A small helical binder for a bacterial phosphoribosyltransferase domain

The target is a phosphoribosyltransferase domain-containing protein from bacteria, and the surface considered here poses a mixed chemical problem. Greasy helical side chains lie close to basic residues and to a threonine-rich loop, so a binder has to bury hydrophobic surface while also satisfying charge and polarity. The structures and outcomes described here were all computed; none was measured at the bench.

The target sequence is: MLRTVAALIQSGLDIILPRKERVVRIDSYRAEDIPVSPAEHEACGVRITTLMQYREEAVADCIKALKYDRAGIAAALLADALAEYLREEIVNMQQFSTKPVVLAPVPLHASRERERGFNQVASILDALPREFKDGTLSRVEPHALARVRATPQQTRLSRSERLQNVANAFAAEGGALRGCHIILVDDVTTTGATLAAAAQPLAGESVTLLALAHA

The binder is a 70-residue minibinder, mostly two helices, and the first baseline was this starting sequence: MKTRDERIEEQYERLSRELRRLAEAEYERDRRYLEEQGYRSPEFQEEYRRHYEESVEKMEEILLLELVLQ

In silico complex, binder last:
Amino acid sequence: MLRTVAALIQSGLDIILPRKERVVRIDSYRAEDIPVSPAEHEACGVRITTLMQYREEAVADCIKALKYDRAGIAAALLADALAEYLREEIVNMQQFSTKPVVLAPVPLHASRERERGFNQVASILDALPREFKDGTLSRVEPHALARVRATPQQTRLSRSERLQNVANAFAAEGGALRGCHIILVDDVTTTGATLAAAAQPLAGESVTLLALAHA
Amino acid sequence: MKTRDERIEEQYERLSRELRRLAEAEYERDRRYLEEQGYRSPEFQEEYRRHYEESVEKMEEILLLELVLQ
């Protein structure tokens, strides 16, 4: 049995109304209270960078708060941590490449049928300092990737076609990303499978796969 | 003899069922805790159930992706 099932449960079950004592704590958090420990992982045939450990209480509090009434505070705290990491990395990349850097969020999961609001990662990217958004260090392309959706008639698929469609669930807007170094961002990764799938339409481009937290 | 795709679907069905069983246990524990804290209205309980179902669907997608991509 895969440890993946336990990790998925721990990272994926968020309460719409989180326990008040945990939510109130993020009001007192400052950027230095968010423990950053960058790491690289190889999973699903790709290399993934993570900035934080989801098991750290402050990290989990902020990521859970992205879906609730403290989303603005959480996005700002996470953006500060991301900005500190990205500034050094983009400067290092610029020593070896002239490619513009583009930050792109992984699109919302297909389970969202009802409009609830916003892409949590896009909110974090929007909270970054201006130099990450105006072309100075990078730009943000919040719609650079999209999930491919099938019509009901097109969902009459063989078993093999259904499995293939899961692996090819993402499509890129080709013109916006060509010739760029793309930093693809997700909030939490367990196995890297989502980031690996999201990277497939970017084959042939220069890509960094990044999740804020590893669970 | 089963094909690769048949083995993946069979494994996914087994693991997805286990995922849902464990996730339902967590959901019921948290739902009961929230009731004890005063969150008892049917509207809240239904919204909480809806959030749980969306989370489980996301987790099932990730599980299937892992099986397909490995």
């Amino acid at each position: 049995m895969l440890r993946t099932v336990a990790a998925l449960i721990q990272s994926g079950l968020d309460i719409i109304l989180p326990r008040k004592e945990r939510v109130v704590r993020i009001d007192s958090y400052r950027a230095e209270d968010i423990p950053v420990s960058p790491a690289e992982h190889e999973a699903c045939g790709v290399r993934i960078t993570t900035l934080m450990q989801y098991r750290e209480e402050a990290v989990a509090d902020c990521i859970k708060a992205l879906k609730y009434d403290r989303a603005g505070i959480a996005a700002a705290l996470l953006a500060d941590a991301l900005a500190e990491y990205l500034r050094e990395e983009i400067v290092n990349m610029q020593q070896f490449s002239t490619k513009p850097v583009v930050l792109a969020p992984v699109p919302l999961h297909a389970s969202r049928e009802r409009e609830r609001g916003f892409n949590q990662v896009a909110s974090i990217l929007d909270a970054l300092p201006r130099e990450f958004k105006d072309g100075t260090l990078s730009r943000v392309e919040p719609h650079a990737l999209a999930r491919v959706r099938a019509t009901p008639q097109q969902t009459r698929l063989s078993r093999s076609e259904r499995l293939q469609n899961v692996a090819n669930a993402f499509a890129a807007e080709g013109g916006a990303l060509r010739g760029c170094h793309i930093i693809l961002v997700d909030d939490v990764t367990t196995t890297g499978a989502t980031l690996a799938a999201a990277a497939q339409p970017l084959a042939g481009e220069s890509v960094t796969l990044l999740a804020l937290a590893h669970a | 003899m089963k094909t690769r795709d048949e083995r993946i679907e069979e494994q996914y069905e087994r693991l997805s069922r286990e995922l849902r069983r464990l996730a339902e246990a967590e959901y019921e524990r948290d739902r009961r805790y929230l009731e004890e804290q005063g969150y008892r209205s049917p509207e809240f309980q239904e919204e909480y159930r809806r959030h749980y179902e969306e989370s489980v669907e996301k987790m099932e997608e990730i599980l299937l992706l892992e099986l397909v991509l490995q």

On the target, L2, V5, L8, I9, L13 and I16 supply much of the grease, H109, R112, R147 and R159 the basic character, and T190 and T191 part of the polar loop. The starting binder had no settled predicted placement against them, so its own contacts could not be read.

The first candidate carried L69F, near the end of the binder's second helix, and was predicted to match the baseline in binding the target. Neither leucine nor phenylalanine had a dependable modelled position here, so the contacts do not explain the tie. The baseline stayed as it was.

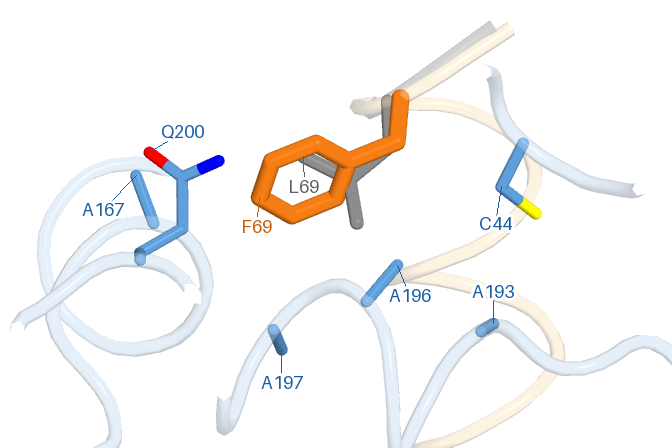
Close-up of L69F, with the old side chain gray, the new one orange and target residues including C44, A193, A196 and A197 blue. Throughout, dashed lines are the polar contacts of just the one model drawn; some don't hold up in repeat predictions, and the text doesn't count them.

E47L+E54Q, both in the second helix, was likely neutral for binding relative to the baseline. The pair removed two negative charges, but again no reliable contacts were modelled before or after, so nothing can be said about either position separately. Neither substitution was kept.

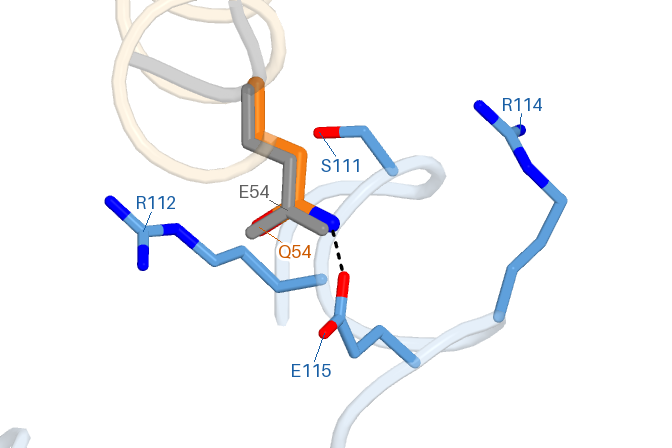
Close-up of E54Q with target residues S111, R112, R114 and E115.

Next came K58E, a charge reversal in the second helix; the binder was predicted to perform like the baseline. The new glutamate did find a modelled place, against the target's H109 and R112, with a salt bridge to R112. Acid beside arginine is sensible chemistry, yet that contact brought no predicted gain on its own, and K58 stayed.

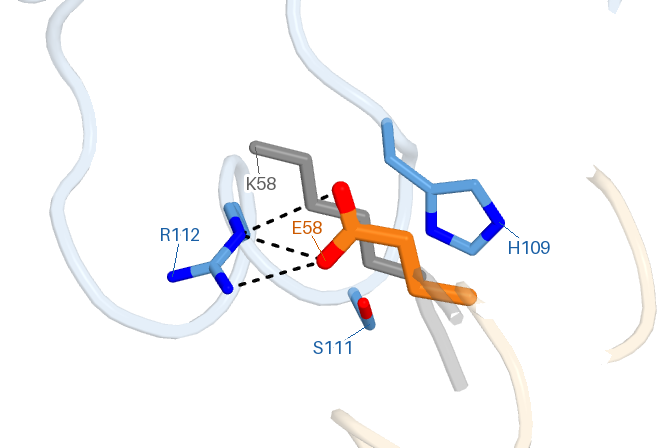
Close-up of K58E with target residues H109, S111 and R112.

The following candidate carried H51K, midway along the second helix, and was predicted to outperform the baseline. H51 had no dependable contact, whereas K51 made a light one with the target's E115. Opposite charges may have helped, though so slight a contact is thin evidence. K51 was carried forward into a new baseline, whose contacts could now be read.

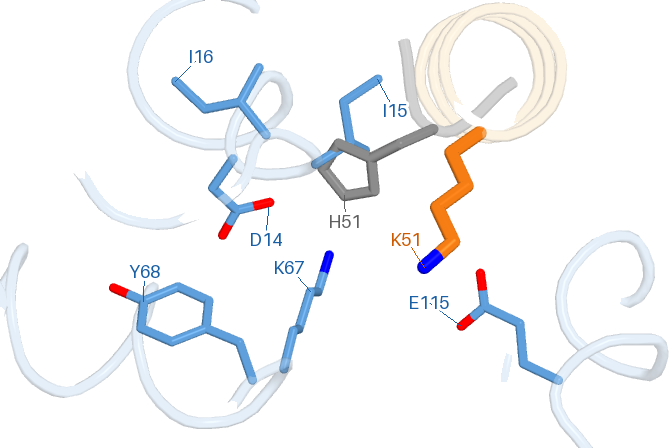
Close-up of H51K with target residues including I16, K67, Y68 and E115.

F44L, at the start of the second helix, was likely detrimental relative to the new baseline, and by a large margin. F44 had rested against the target's L17; with leucine there, the model no longer settled on a placement. The inference is that leucine, smaller and without an aromatic ring, could not do the same job. F44 was retained.

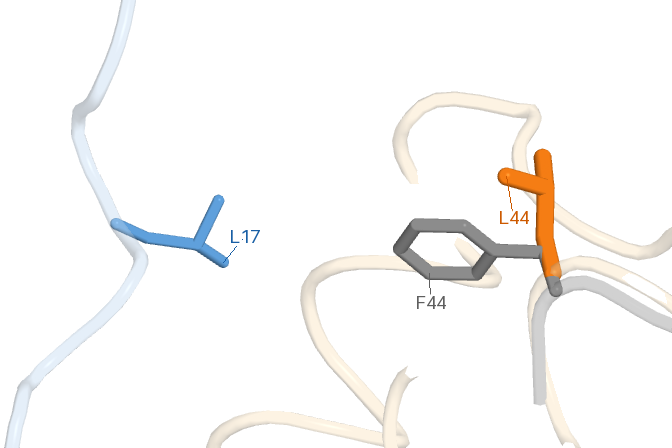
Close-up of F44L with target residue L17.

D5I+L22W+M59L was assessed next, and the binder was predicted to fall far below the baseline. D5 had touched R159, S160 and L163, with a hydrogen bond to S160; L22 had met I9; M59 had covered L8, I9, G12 and L13. None of the replacements had a reliable contact. Three changes at once cannot be separated, but losing a polar partner and disturbing two greasy contacts may all have contributed.

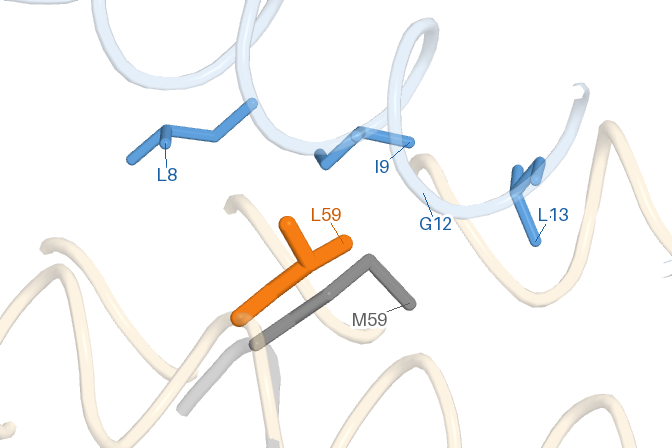
Close-up of M59L with target residues L8, I9, G12 and L13.

The next candidate carried E57K+E66R, two charge reversals in the second helix, and was predicted to underperform the baseline by a wide margin. E57 had lightly approached the target's H109 and S111, and E66 had leaned on T191; neither replacement had a settled contact. Adding positive charge close to a basic patch is a plausible fault at 57, but the pair leaves the blame shared.

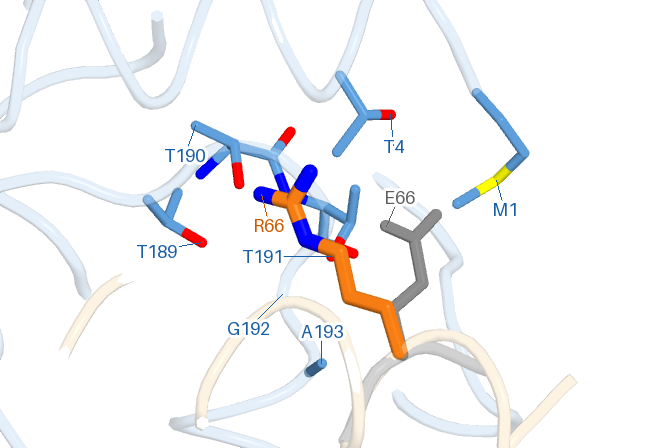
Close-up of E66R, laid onto the earlier design's pose, with target residues including M1, T190, T191 and A193.

E9L+S55Q, one substitution in each helix, was likely neutral relative to the baseline. L9 kept E9's contacts with R159 and L163, while Q55 gained a hydrogen bond to the backbone of G12 and touched I16. Elsewhere, D30 and L34 reached L17, but F44 let go of it and E61 lost its hydrogen bond to H109. The gains and losses may simply have offset each other. Neither substitution was adopted.

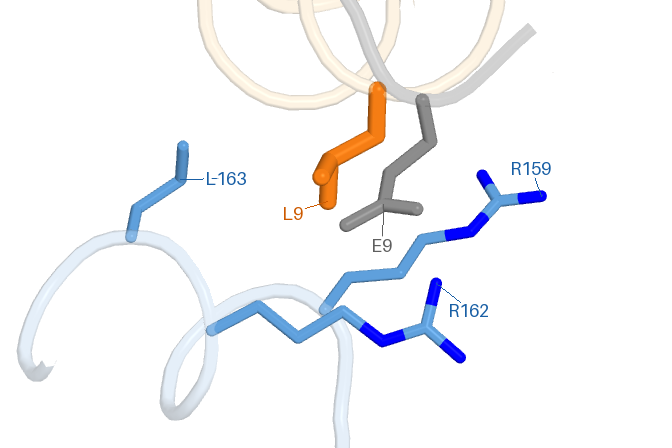
Close-up of E9L with target residues R159, R162 and L163.

I62E+L65Y+E66V, all near the end of the second helix, was then assessed, and the binder was predicted to outperform the baseline by a large margin. E62 kept I62's contact with L8 and added hydrogen bonds to T191, through both its side chain and its backbone. Y65 held L65's contacts with V166, A193 and A197 and extended to A169, F170 and T194. V66 still touched T191 and added M1. A polar group facing threonine and a broad aromatic on a greasy pocket both suit the site, but the credit belongs to the trio. All three were carried forward.

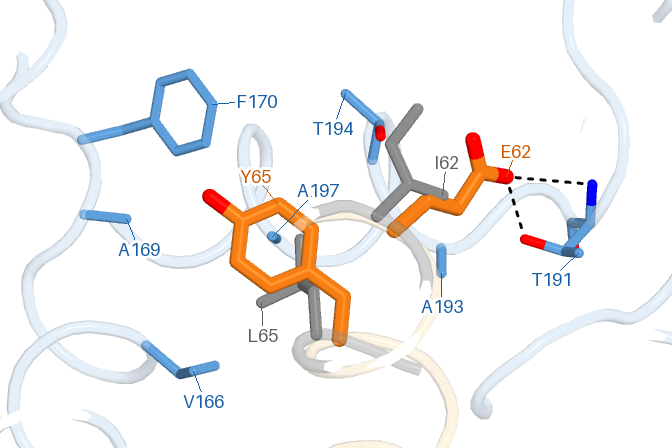
Close-up of I62E and L65Y with target residues including V166, F170, T191 and A193.

The next candidate carried A23Y+L34V, both in the first helix, and was predicted to underperform the new baseline by a wide margin. Y23 exchanged A23's contact with I9 for one with L13, and V34 kept L17 but lost P18. F44 also came away from P18, and K51 from I16. Too much bulk at 23 and too little at 34 are both possible causes; the pair does not tell them apart.

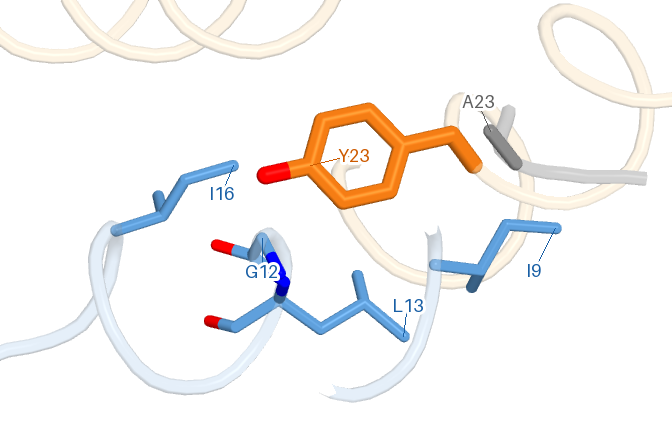
Close-up of A23Y with target residues I9, G12, L13 and I16.

L19W, in the first helix, was likely strongly detrimental relative to the baseline. L19 had sat against V5 and I9, but W19 kept no lasting target contact and the whole predicted placement shifted. L22 and A23 lost I9, and E26 lost L13. New polar contacts, including one from K58 to D187, did not compensate. With a single substitution the inference is firmer: tryptophan was probably too large for this spot.

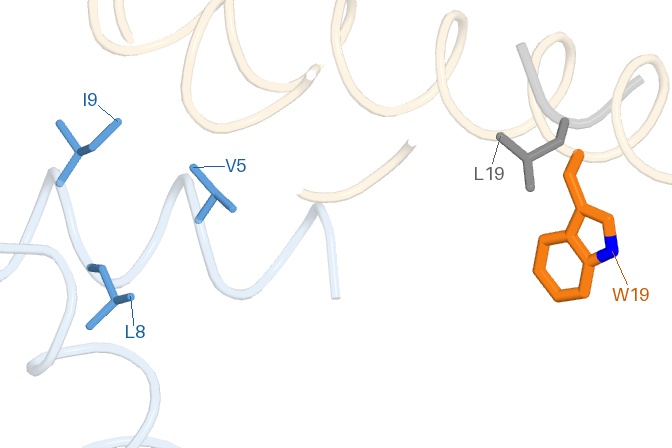
Close-up of L19W with target residues V5, L8 and I9.

D30Q+K58E+E61D was assessed next, and the binder was predicted to perform like the baseline. Q30 kept D30's contact with L17. E58 stayed against H109 and gained a salt bridge with R112, while D61 kept its hydrogen bond to H109 but lost E61's salt bridge with R147. One charge pairing was traded for another, which may be why the result was level. None of the three was adopted.

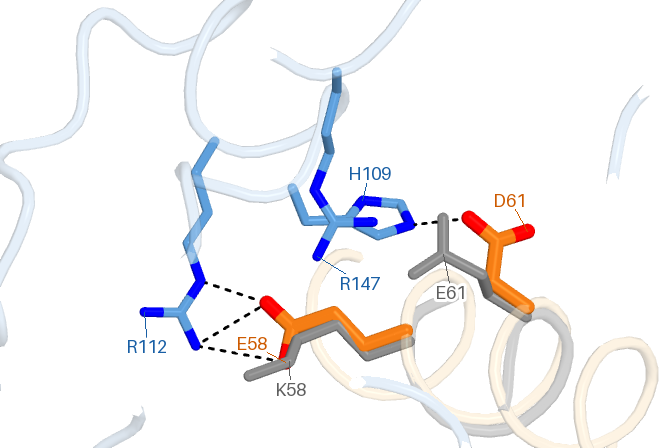
Close-up of K58E and E61D with target residues H109, R112 and R147.

The next candidate carried L15D, in the first helix, and was predicted to match the baseline. L15 had touched M1 and V5; D15 kept only M1, while L63 gained a contact with M1 and V66 lost one. An acid in place of a greasy residue would normally be expected to cost something, and the contacts do not fully explain why it did not. L15 was retained.

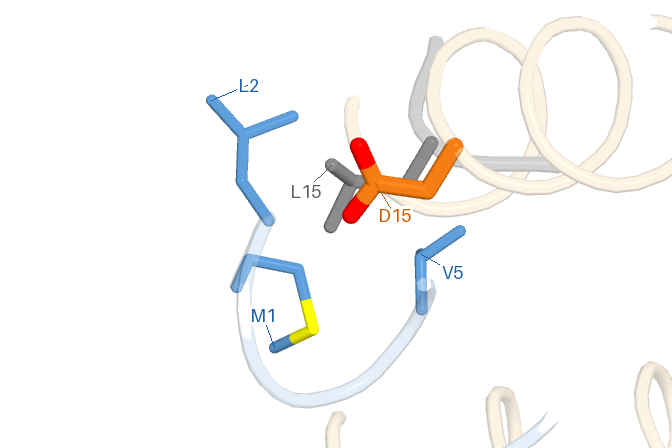
Close-up of L15D with target residues M1, L2 and V5.

D5E+E54Q+L67F was likely strongly detrimental relative to the baseline. E5 kept L163 and gained a hydrogen bond to S160, and F67 still touched M1. Q54, however, lost E54's contact and salt bridge with R112. Losing that charge is a reasonable suspect, although the three substitutions were never separated in this setting.

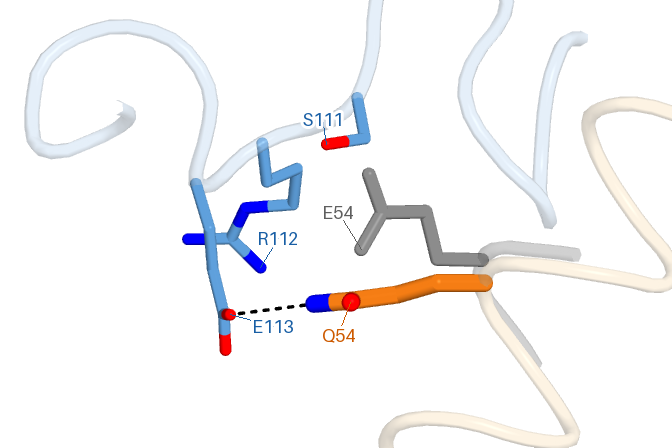
Close-up of E54Q with target residues S111, R112 and E113.

L15P+Y52V was assessed next, one substitution in each helix, and the binder was predicted to fall far below the baseline. P15 kept V5 but lost M1, and V52 lost Y52's contact with L13. A23, D30 and L34 also gave up contacts. Proline generally disrupts a helix, and valine lacks tyrosine's aromatic reach, so either change could have done the damage.

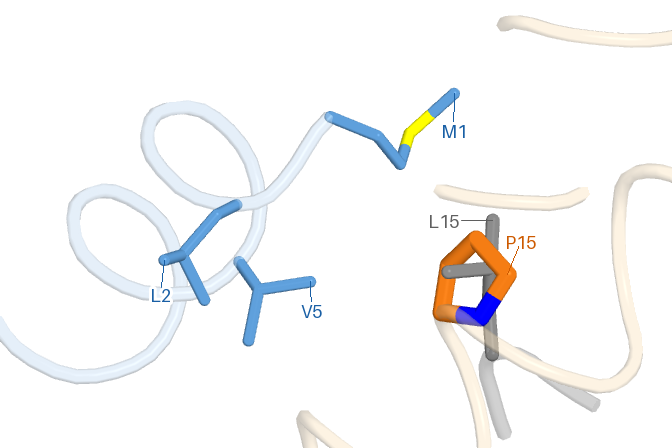
Close-up of L15P with target residues M1, L2 and V5.

The next candidate carried K58E+E61D, without any change at D30, and was predicted to outperform the baseline. E58 kept K58's contact with H109, and D61 kept both the hydrogen bond to H109 and the salt bridge with R147. Replacing lysine with an acid beside basic residues probably suits the charge here. The same pair had only tied when D30Q accompanied it, which suggests that D30Q cost something. Both substitutions were carried forward.

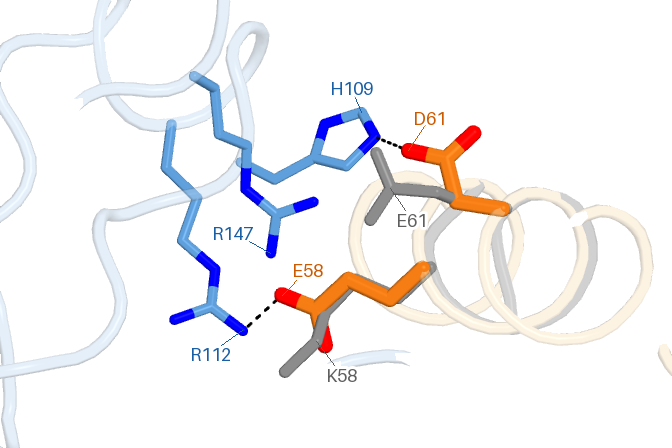
Close-up of K58E and E61D with target residues H109, R112 and R147.

L69I, near the end of the second helix, was likely strongly detrimental relative to this newest baseline. L69 had nestled among C44, V166, A196 and A197; I69 had no lasting target contact. Farther away, L15 lost V5 and E54 lost R112. The two side chains are similarly greasy, so the difference in shape is the likelier cause.

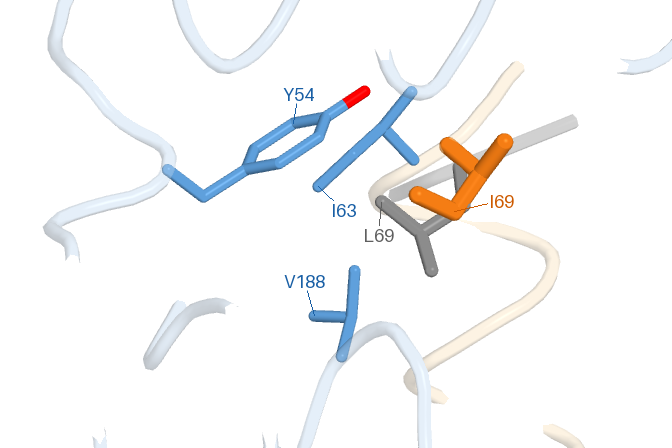
Close-up of L69I, with the old binder laid onto the new pose and target residues Y54, I63 and V188.

The overall best was therefore the baseline carrying H51K+I62E+L65Y+E66V+K58E+E61D, predicted to be far better than the starting binder and with a confidently modelled interface. Its sequence is: MKTRDERIEEQYERLSRELRRLAEAEYERDRRYLEEQGYRSPEFQEEYRRKYEESVEEMEDELLYVLVLQ

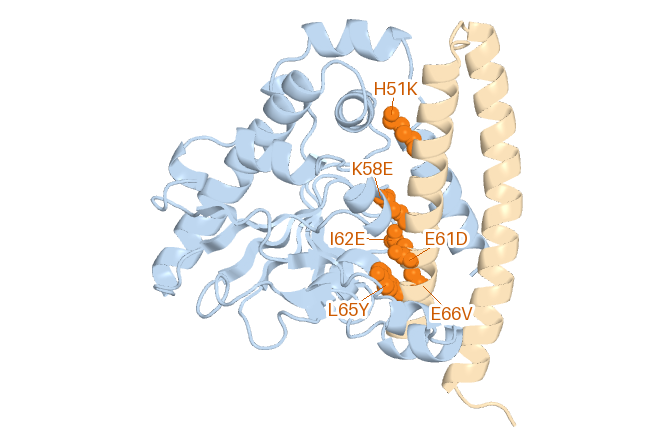
The whole final complex, with the target pale blue, the binder pale orange and the side chains that differ from the start as orange spheres.

What the predictions favor is a binder whose two helices divide the work. The first helix should offer fitted, greasy side chains: L19 against V5 and I9, L22 and A23 against I9, and L34 against L17 and P18. Tryptophan at 19 is best avoided; the cautions at 22, 23 and 34 rest on combined changes. Position 15 is more forgiving, since aspartate was tolerated there, although proline appeared in a failed pair.

On the second helix, F44 should stay aromatic, because leucine fared far worse, and M59 is a sound greasy contact for L8, I9, G12 and L13. Near H109, R112 and R147, acids are favored: E54, E57, E58 and D61. The evidence for 54 and 57 comes from combined changes, and K58E gave no gain by itself at the start. Lysine at 51 was favored too, although in the final model it rested on I16 and Y68 rather than pairing with E115.

Toward the end of that helix, the favored pattern is a hydrogen-bonding E62 at T191, a broad aromatic Y65 over V166, F170 and A193, and a small greasy V66 near M1 and T191, with credit shared among the three. L69 should remain leucine in this context: isoleucine was strongly disfavored, while phenylalanine was tested only before the placement had settled. Above all, the predictions advise against oversized side chains in snug greasy spots and against giving up acids that face the basic patch.